User: What surface does this 90-residue minibinder cover on its target, a STAS/SEC14 domain-containing protein from Acidobacteriota?

Target: MNKDRPYIIKLENREKYLYALVSGKTLTSEIAKMYWDEIAEMCCTLKKSKIMIEKDFVKSVSPPEMLEMGVYLGKILSGKKIAFLDQYKNESINELGKVIARNKGVIMRIFKNTEDAEKWLIGG

Starting binder: GILERFLAEIERFLRTEAIKRHPKHRLVVLFVKENLQKASAKSAALKAEAERTGSPADWSEYEDFFEETVSSMRALPSILRAEIARLERQ

The predicted pose of the binder on its target:
């Protein structure tokens, strides 16, 4: 296990989806690529097609960086169902990310709480 | 309708000198424009299908998609304009 990450990630193998909590100070496109790669690898290993992710970064990326990240997400997680939560008020930049990811084939929604996110992920 | 008004706002923004000075941000605005055009076409198609079938499920699909599209497009132009205004002050 590599503990030298510039972020903290907690992964939980739940019955019907992979749960991820990612934390750090300032999000960058490089940090985001790293943790999305970890999530994608774990999804492959555990044969999960559904992901719940909670982000805990105070400051998000710029719009050009978000475009880059959404395109990347489409390359590694197209067809996956992702429930997305953010601990902070990054609503507009997260909406941009969702729009890009959806364009690239990721089934993504943003939620304010884990209960609603879980209902959507499982029920469908 | 409202989607056409969002599109007109985006088109006006793309013609500004400020956005032209920031090509990476301009690419984001172009992406948003193209996405809105596709979403508008899909919205029309979903509405036409719901009208054809009369199905409550098809009407719900159309309404959910339309509301989601509107919600996303209310926020995006303002964040992009604010980012450009910030960069122009540097």
């Amino acid at each position: 296990m590599n503990k030298d990450r510039p972020y903290i990630i907690k992964l939980e193998n739940r019955e019907k989806y992979l749960y991820a909590l990612v934390s750090g100070k300032t999000l960058t496109s490089e940090i985001a690529k790293m943790y999305w790669d970890e999530i994608a690898e774990m999804c492959c290993t555990l044969k999960k097609s559904k992901i719940m992710i909670e982000k805990d970064f105070v400051k998000s990326v710029s719009p050009p960086e978000m475009l880059e990240m959404g395109v990347y997400l489409g390359k590694i997680l197209s067809g996956k169902k992702i429930a997305f939560l953010d601990q902070y008020k990054n609503e507009s930049i997260n909406e941009l990310g969702k729009v890009i990811a959806r364009n690239k084939g990721v089934i993504m929604r943003i939620f304010k709480n884990t209960e609603d996110a879980e209902k959507w992920l499982i029920g469908g | 309708g409202i989607l056409e008004r969002f599109l007109a706002e985006i088109e006006r923004f793309l013609r500004t000198e400020a956005i032209k000075r920031h090509p990476k941000h301009r690419l984001v605005v172009l992406f948003v424009k193209e996405n809105l055009q596709k979403a508008s076409a899909k919205s029309a198609a979903l509405k036409a299908e719901a009208e054809r079938t009369g199905s409550p499920a098809d009407w719900s699909e159309y309404e959910d998609f339309f509301e989601e599209t509107v919600s996303s497009m209310r926020a995006l132009p303002s964040i992009l304009r604010a980012e450009i205004a910030r960069l122009e002050r540097q």

Expert: It covers a helical surface where the target's P63, P64, L67, I93, L96, V99 and I100 form a nonpolar patch, bordered by polar and charged residues such as S92, E95 and R102. The binder meets it with helices 3 and 4. Every structure here, and every gain, loss or lack of change, is computed rather than measured.

User: What happens with K24M and F31L in the binder?

Expert: Both sit in helix 3, where K24 touches the target's P64 and F31 lies against its L67, I100 and N103. The variant is predicted to bind worse, so the starting design remains the current lead. M24 still touches P64, but L31 misses L67, and binder V28 loses P64. Leucine may cover the patch less fully than an aromatic ring, though either substitution could be responsible.

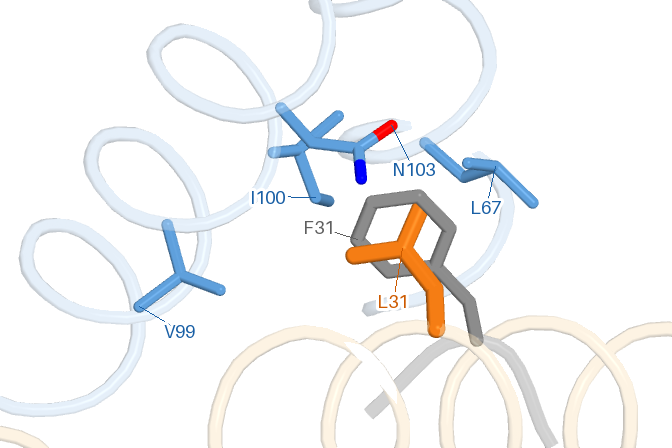
F31L beside target L67, V99, I100 and N103, with the old side chain gray, the new one orange and target residues blue. Dashes in these pictures mark polar contacts in a single prediction; the text counts only contacts that most of the models share.

User: What about H25D with N35Y?

Expert: In helix 3, H25 rests on the target's P64 and N35 on its V99. Computed binding goes up, and both substitutions enter the current lead. Each new residue keeps the same partner. Elsewhere, binder E68, S71 and A75 gain contacts with target R109, E95 and S92 respectively, while binder V28 loses L96 and F31 loses L67. Tyrosine may cover V99 better, but neither substitution can be credited alone.

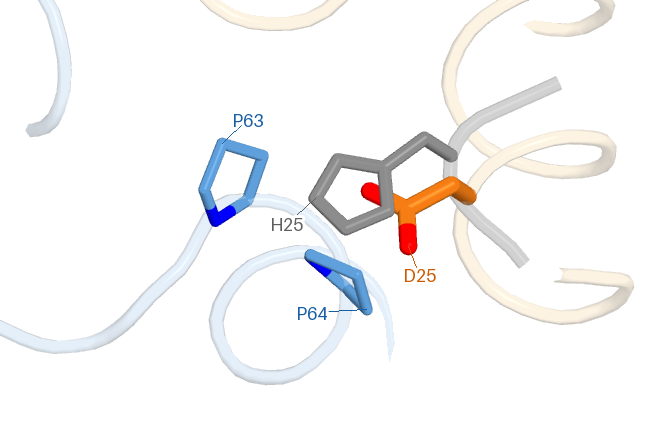
H25D with the target's P63 and P64.

User: How does S72N fare?

Expert: S72, in helix 4, hydrogen-bonds to the target's E95. The variant is expected to be a much weaker binder than the current lead. It has no reliably predicted placement on the target. Asparagine can also form hydrogen bonds, so its size or geometry is the likelier problem.

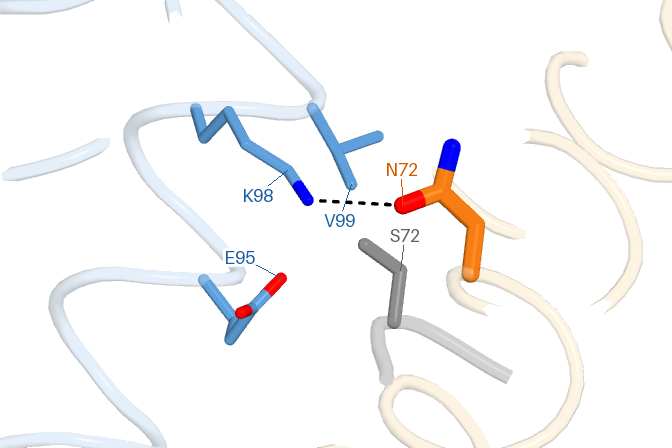
S72N near the target's E95, K98 and V99.

User: And K24R?

Expert: K24 leans on the target's P64. Computed binding is essentially unchanged, and lysine stays. Arginine keeps that contact and adds a salt bridge to the target's E68, while the binder's own E68 loses its bridge to target R109. Either long, positive side chain seems to suit this spot.

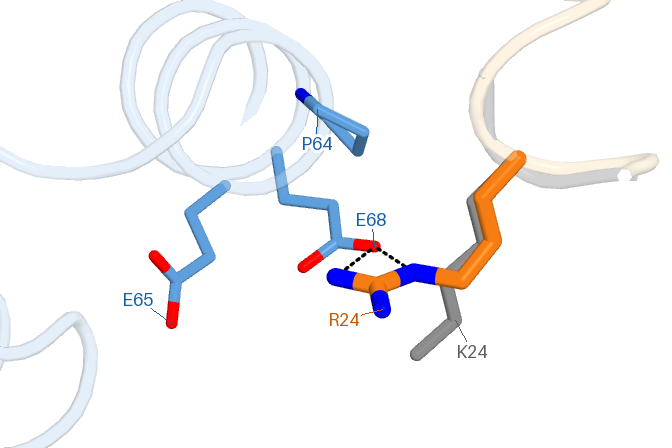
K24R alongside target P64, E65 and E68.

User: What does E68D do in the binder?

Expert: This helix 4 glutamate forms salt bridges with the target's R102 and R109. The prediction comes out about level, so the substitution is not kept. Aspartate makes both bridges, suggesting that the flexible arginines can accommodate a shorter acid.

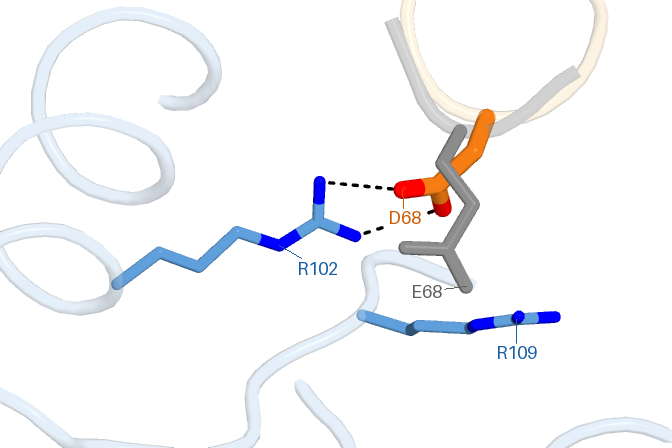
Binder E68D with target R102 and R109.

User: How about K24E together with S72F?

Expert: K24 contacts the target's P64, and S72 hydrogen-bonds to its E95. The pair is computed to be highly unfavorable and is dropped. No dependable bound arrangement emerges. Glutamate would bring negative charge near the target's E65 and E68, while phenylalanine would replace a small hydrogen-bond donor with a bulky ring. Either could account for the loss.

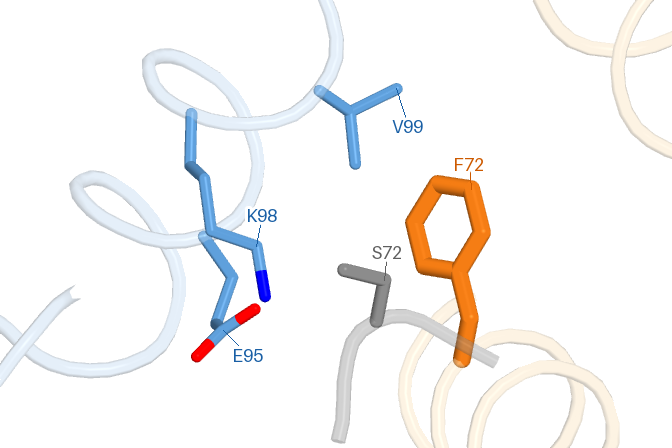
S72F, with the variant laid onto the earlier design's pose, beside target E95, K98 and V99.

User: What is predicted for K24L?

Expert: Lysine's long chain lies against the target's P64. With leucine, computed binding goes down sharply, so K24 stays. L24 only grazes the proline. A shorter, branched, uncharged side chain probably lacks both the reach and the attraction to nearby target acids that lysine and arginine share.

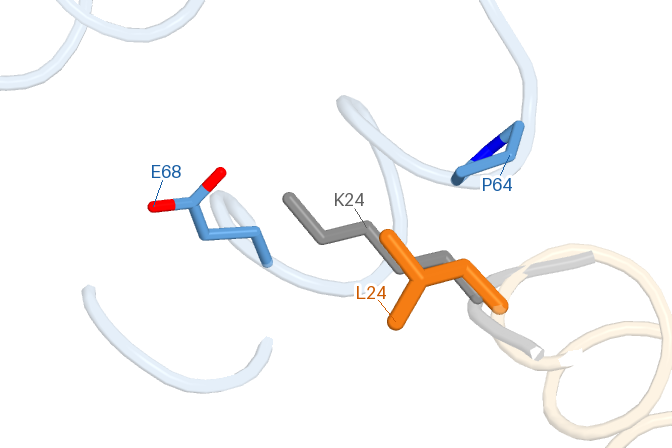
K24L next to the target's P64 and E68.

User: And V28I with Y35I?

Expert: In helix 3, V28 nestles against the target's P63, P64 and L67, and Y35 covers its V99. This variant comes out far behind in the prediction and is set aside. Its position on the target is uncertain. Isoleucine might crowd the valine's site or substitute poorly for the tyrosine ring, but the effects cannot be separated.

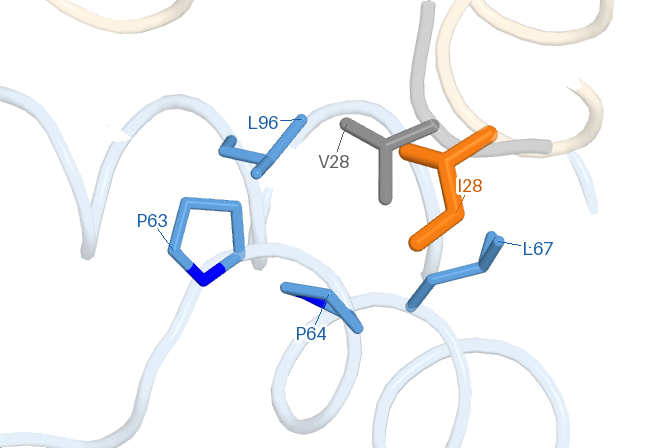
V28I, with the variant overlaid on the earlier design's pose, among target P63, P64, L67 and L96.

User: What follows from P77L?

Expert: P77 sits in helix 4 and makes no lasting contact with the target. The variant is predicted to bind better and becomes the current lead. L77 has no steady partner either, but binder V28 regains target L96, F31 regains L67, and S72 now also presses against E95. The links from binder E68 to R109 and from S71 to E95 disappear. Proline interrupts a helix's backbone hydrogen bonding, so leucine plausibly helps indirectly, by letting the helices sit better on the patch.

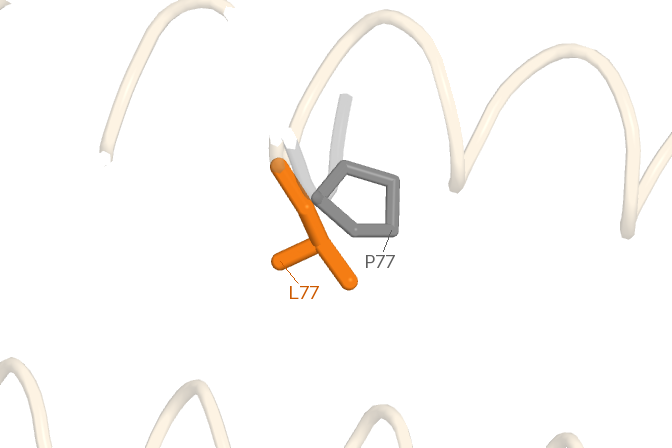
P77L, with no target residue close enough to be drawn.

User: What about E83D?

Expert: E83, in helix 4, touches the target's P63. Predicted binding stays about the same, and the current lead keeps glutamate. D83 still reaches P63, so the extra length appears unnecessary.

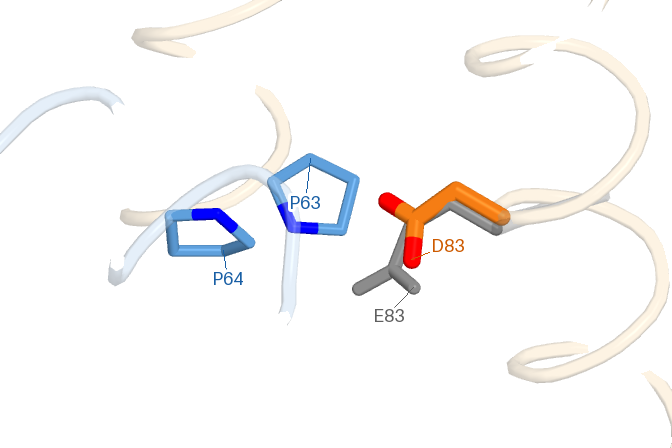
E83D beside target P63 and P64.

User: How do V28Q and K38F fare together?

Expert: V28 now contacts the target's P63, P64, L67 and L96, while K38, further along helix 3, has no consistent target partner. A far weaker binder is expected, and neither substitution is kept. The complex cannot be modelled with confidence. Burying a polar amide among nonpolar residues is a plausible cost, although K38F may contribute.

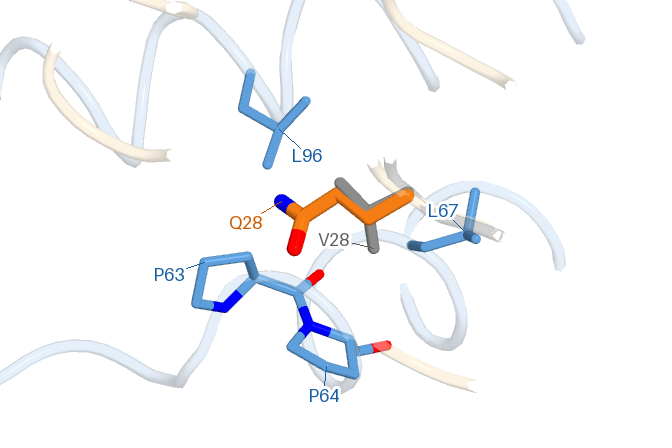
V28Q, with the variant placed on the earlier design's pose, amid target P63, P64, L67 and L96.

User: And E68A in the binder?

Expert: In the current lead, E68 forms a salt bridge with the target's R102. The substitution is computed to be roughly neutral and is not adopted. Alanine makes no steady contact, which suggests that the bridge adds little, as is common for charge pairs exposed to water.

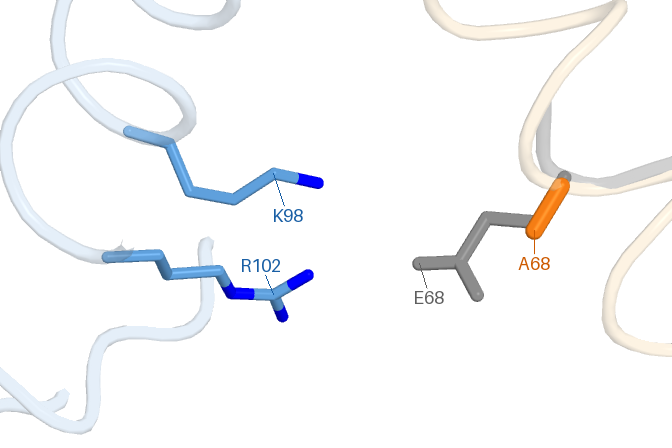
Binder E68A near target K98 and R102.

User: What does I79W do?

Expert: I79, in helix 4, fits against the target's S92 and I93. The variant is predicted to bind much worse, so isoleucine stays. Tryptophan keeps S92 but trades I93 for P63, while binder A75 loses target S92 and binder L76 loses V99. The large ring probably keeps the neighboring stretch of helix from seating closely.

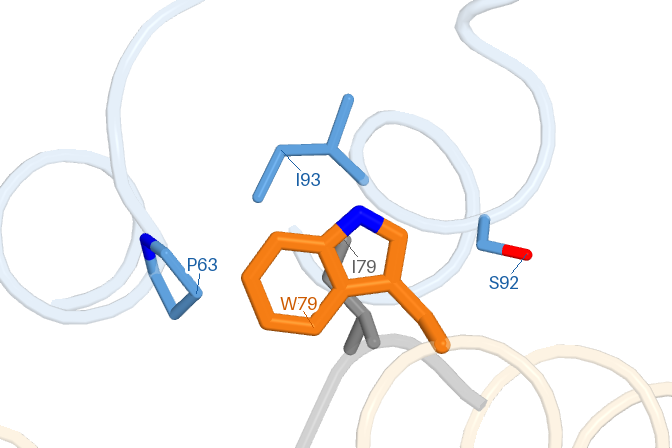
I79W with the target's P63, S92 and I93.

User: How about L27M?

Expert: L27, in helix 3, only brushes the target's L67. Computed binding hardly moves, leaving the current lead in place. Methionine's contact is just as marginal, and binder F31 loses its touch on L67. Position 27 seems to lie at the fringe of the interface.

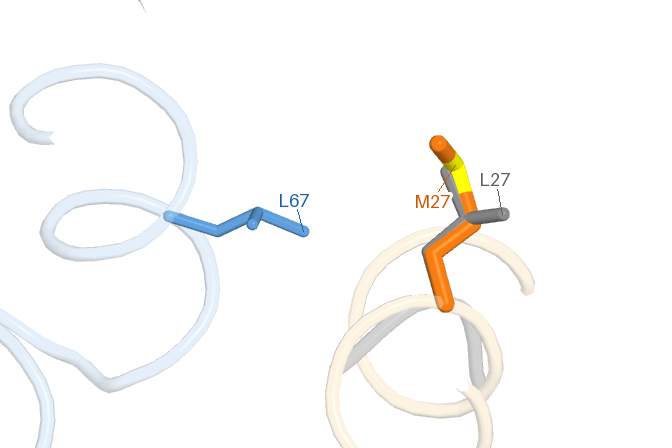
L27M beside the target's L67.

User: What happens with F31V and E68L?

Expert: F31 spans the target's L67, V99, I100 and N103, and binder E68 pairs with its R102. The variant falls far behind in the prediction and is not carried forward. The binder shifts on the target: V31 touches L96 instead, L68 has no steady partner, and V28 loses P64. Since E68A removes the same bridge with little effect, losing the ring is the likelier cause, though leucine at 68 is not tested alone.

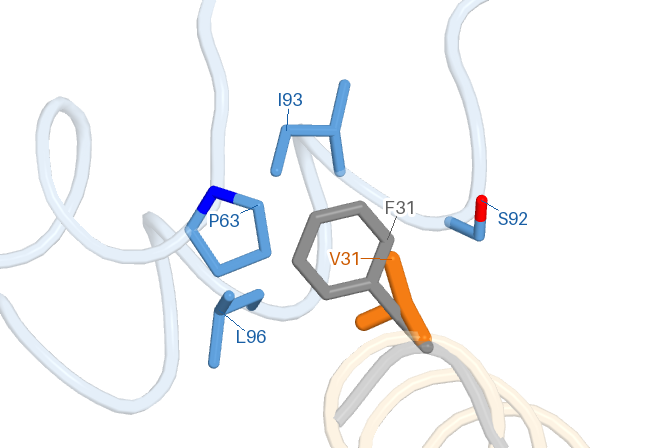
F31V, with the old binder laid onto the new pose, near target P63, S92, I93 and L96.

User: And E83P?

Expert: E83 rests against the target's P63. This substitution is computed to be unfavorable, so glutamate remains. P83 loses that contact, although binder S78 gains a hydrogen bond to target S92. With aspartate tolerated here, the cost may come from the missing contact or from proline distorting the helix.

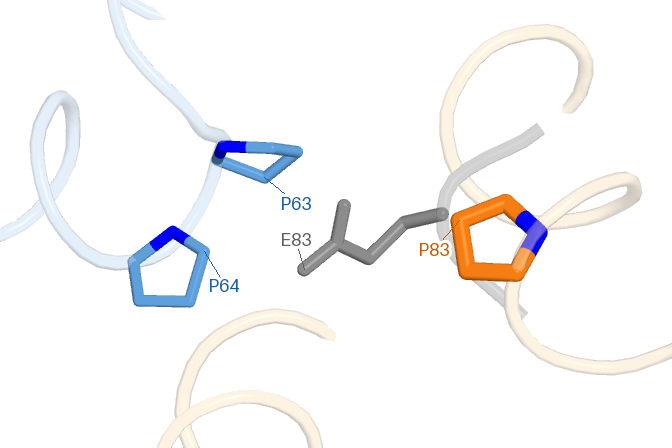
E83P with target P63 and P64.

User: Which design is best overall?

Expert: The one carrying H25D, N35Y and P77L. It is expected to be a much stronger binder than the starting design, and its interface is predicted with confidence.

Final binder: GILERFLAEIERFLRTEAIKRHPKDRLVVLFVKEYLQKASAKSAALKAEAERTGSPADWSEYEDFFEETVSSMRALLSILRAEIARLERQ

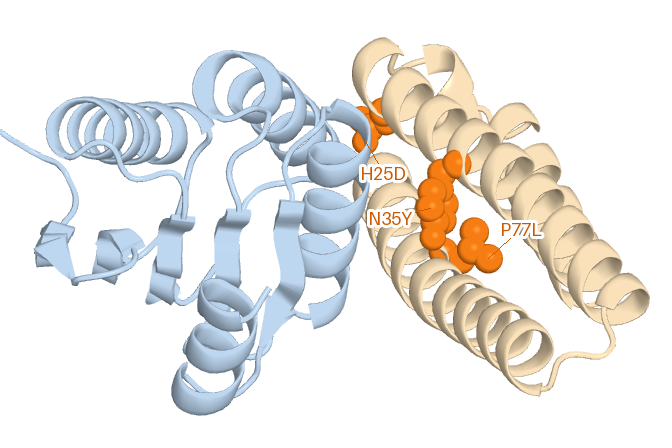
The whole final complex, with the target pale blue, the binder pale orange and side chains that differ from the start as orange spheres.

User: What does this target want from a binder?

Expert: The predictions favor closely fitted nonpolar side chains on two helices. Binder V28 sits against target P63, P64, L67 and L96, the aromatic F31 spans L67, V99, I100 and N103, and binder L76 and I79 cover the target helix from S92 to V99. They also favor a small hydrogen-bond donor at binder position 72, facing target E95, and a long, positive side chain at 24, beside target P64. Binder D25 and Y35 are supported only as a pair.

Binder positions 27, 68 and 83 tolerate conservative changes, and the salt bridge from 68 looks dispensable. The predictions argue against extra bulk at 72 or 79, leucine at 24, and proline at 77 or 83 in helix 4. Larger or polar residues at 28 and smaller ones at 31 also look risky, though that evidence comes only from paired substitutions.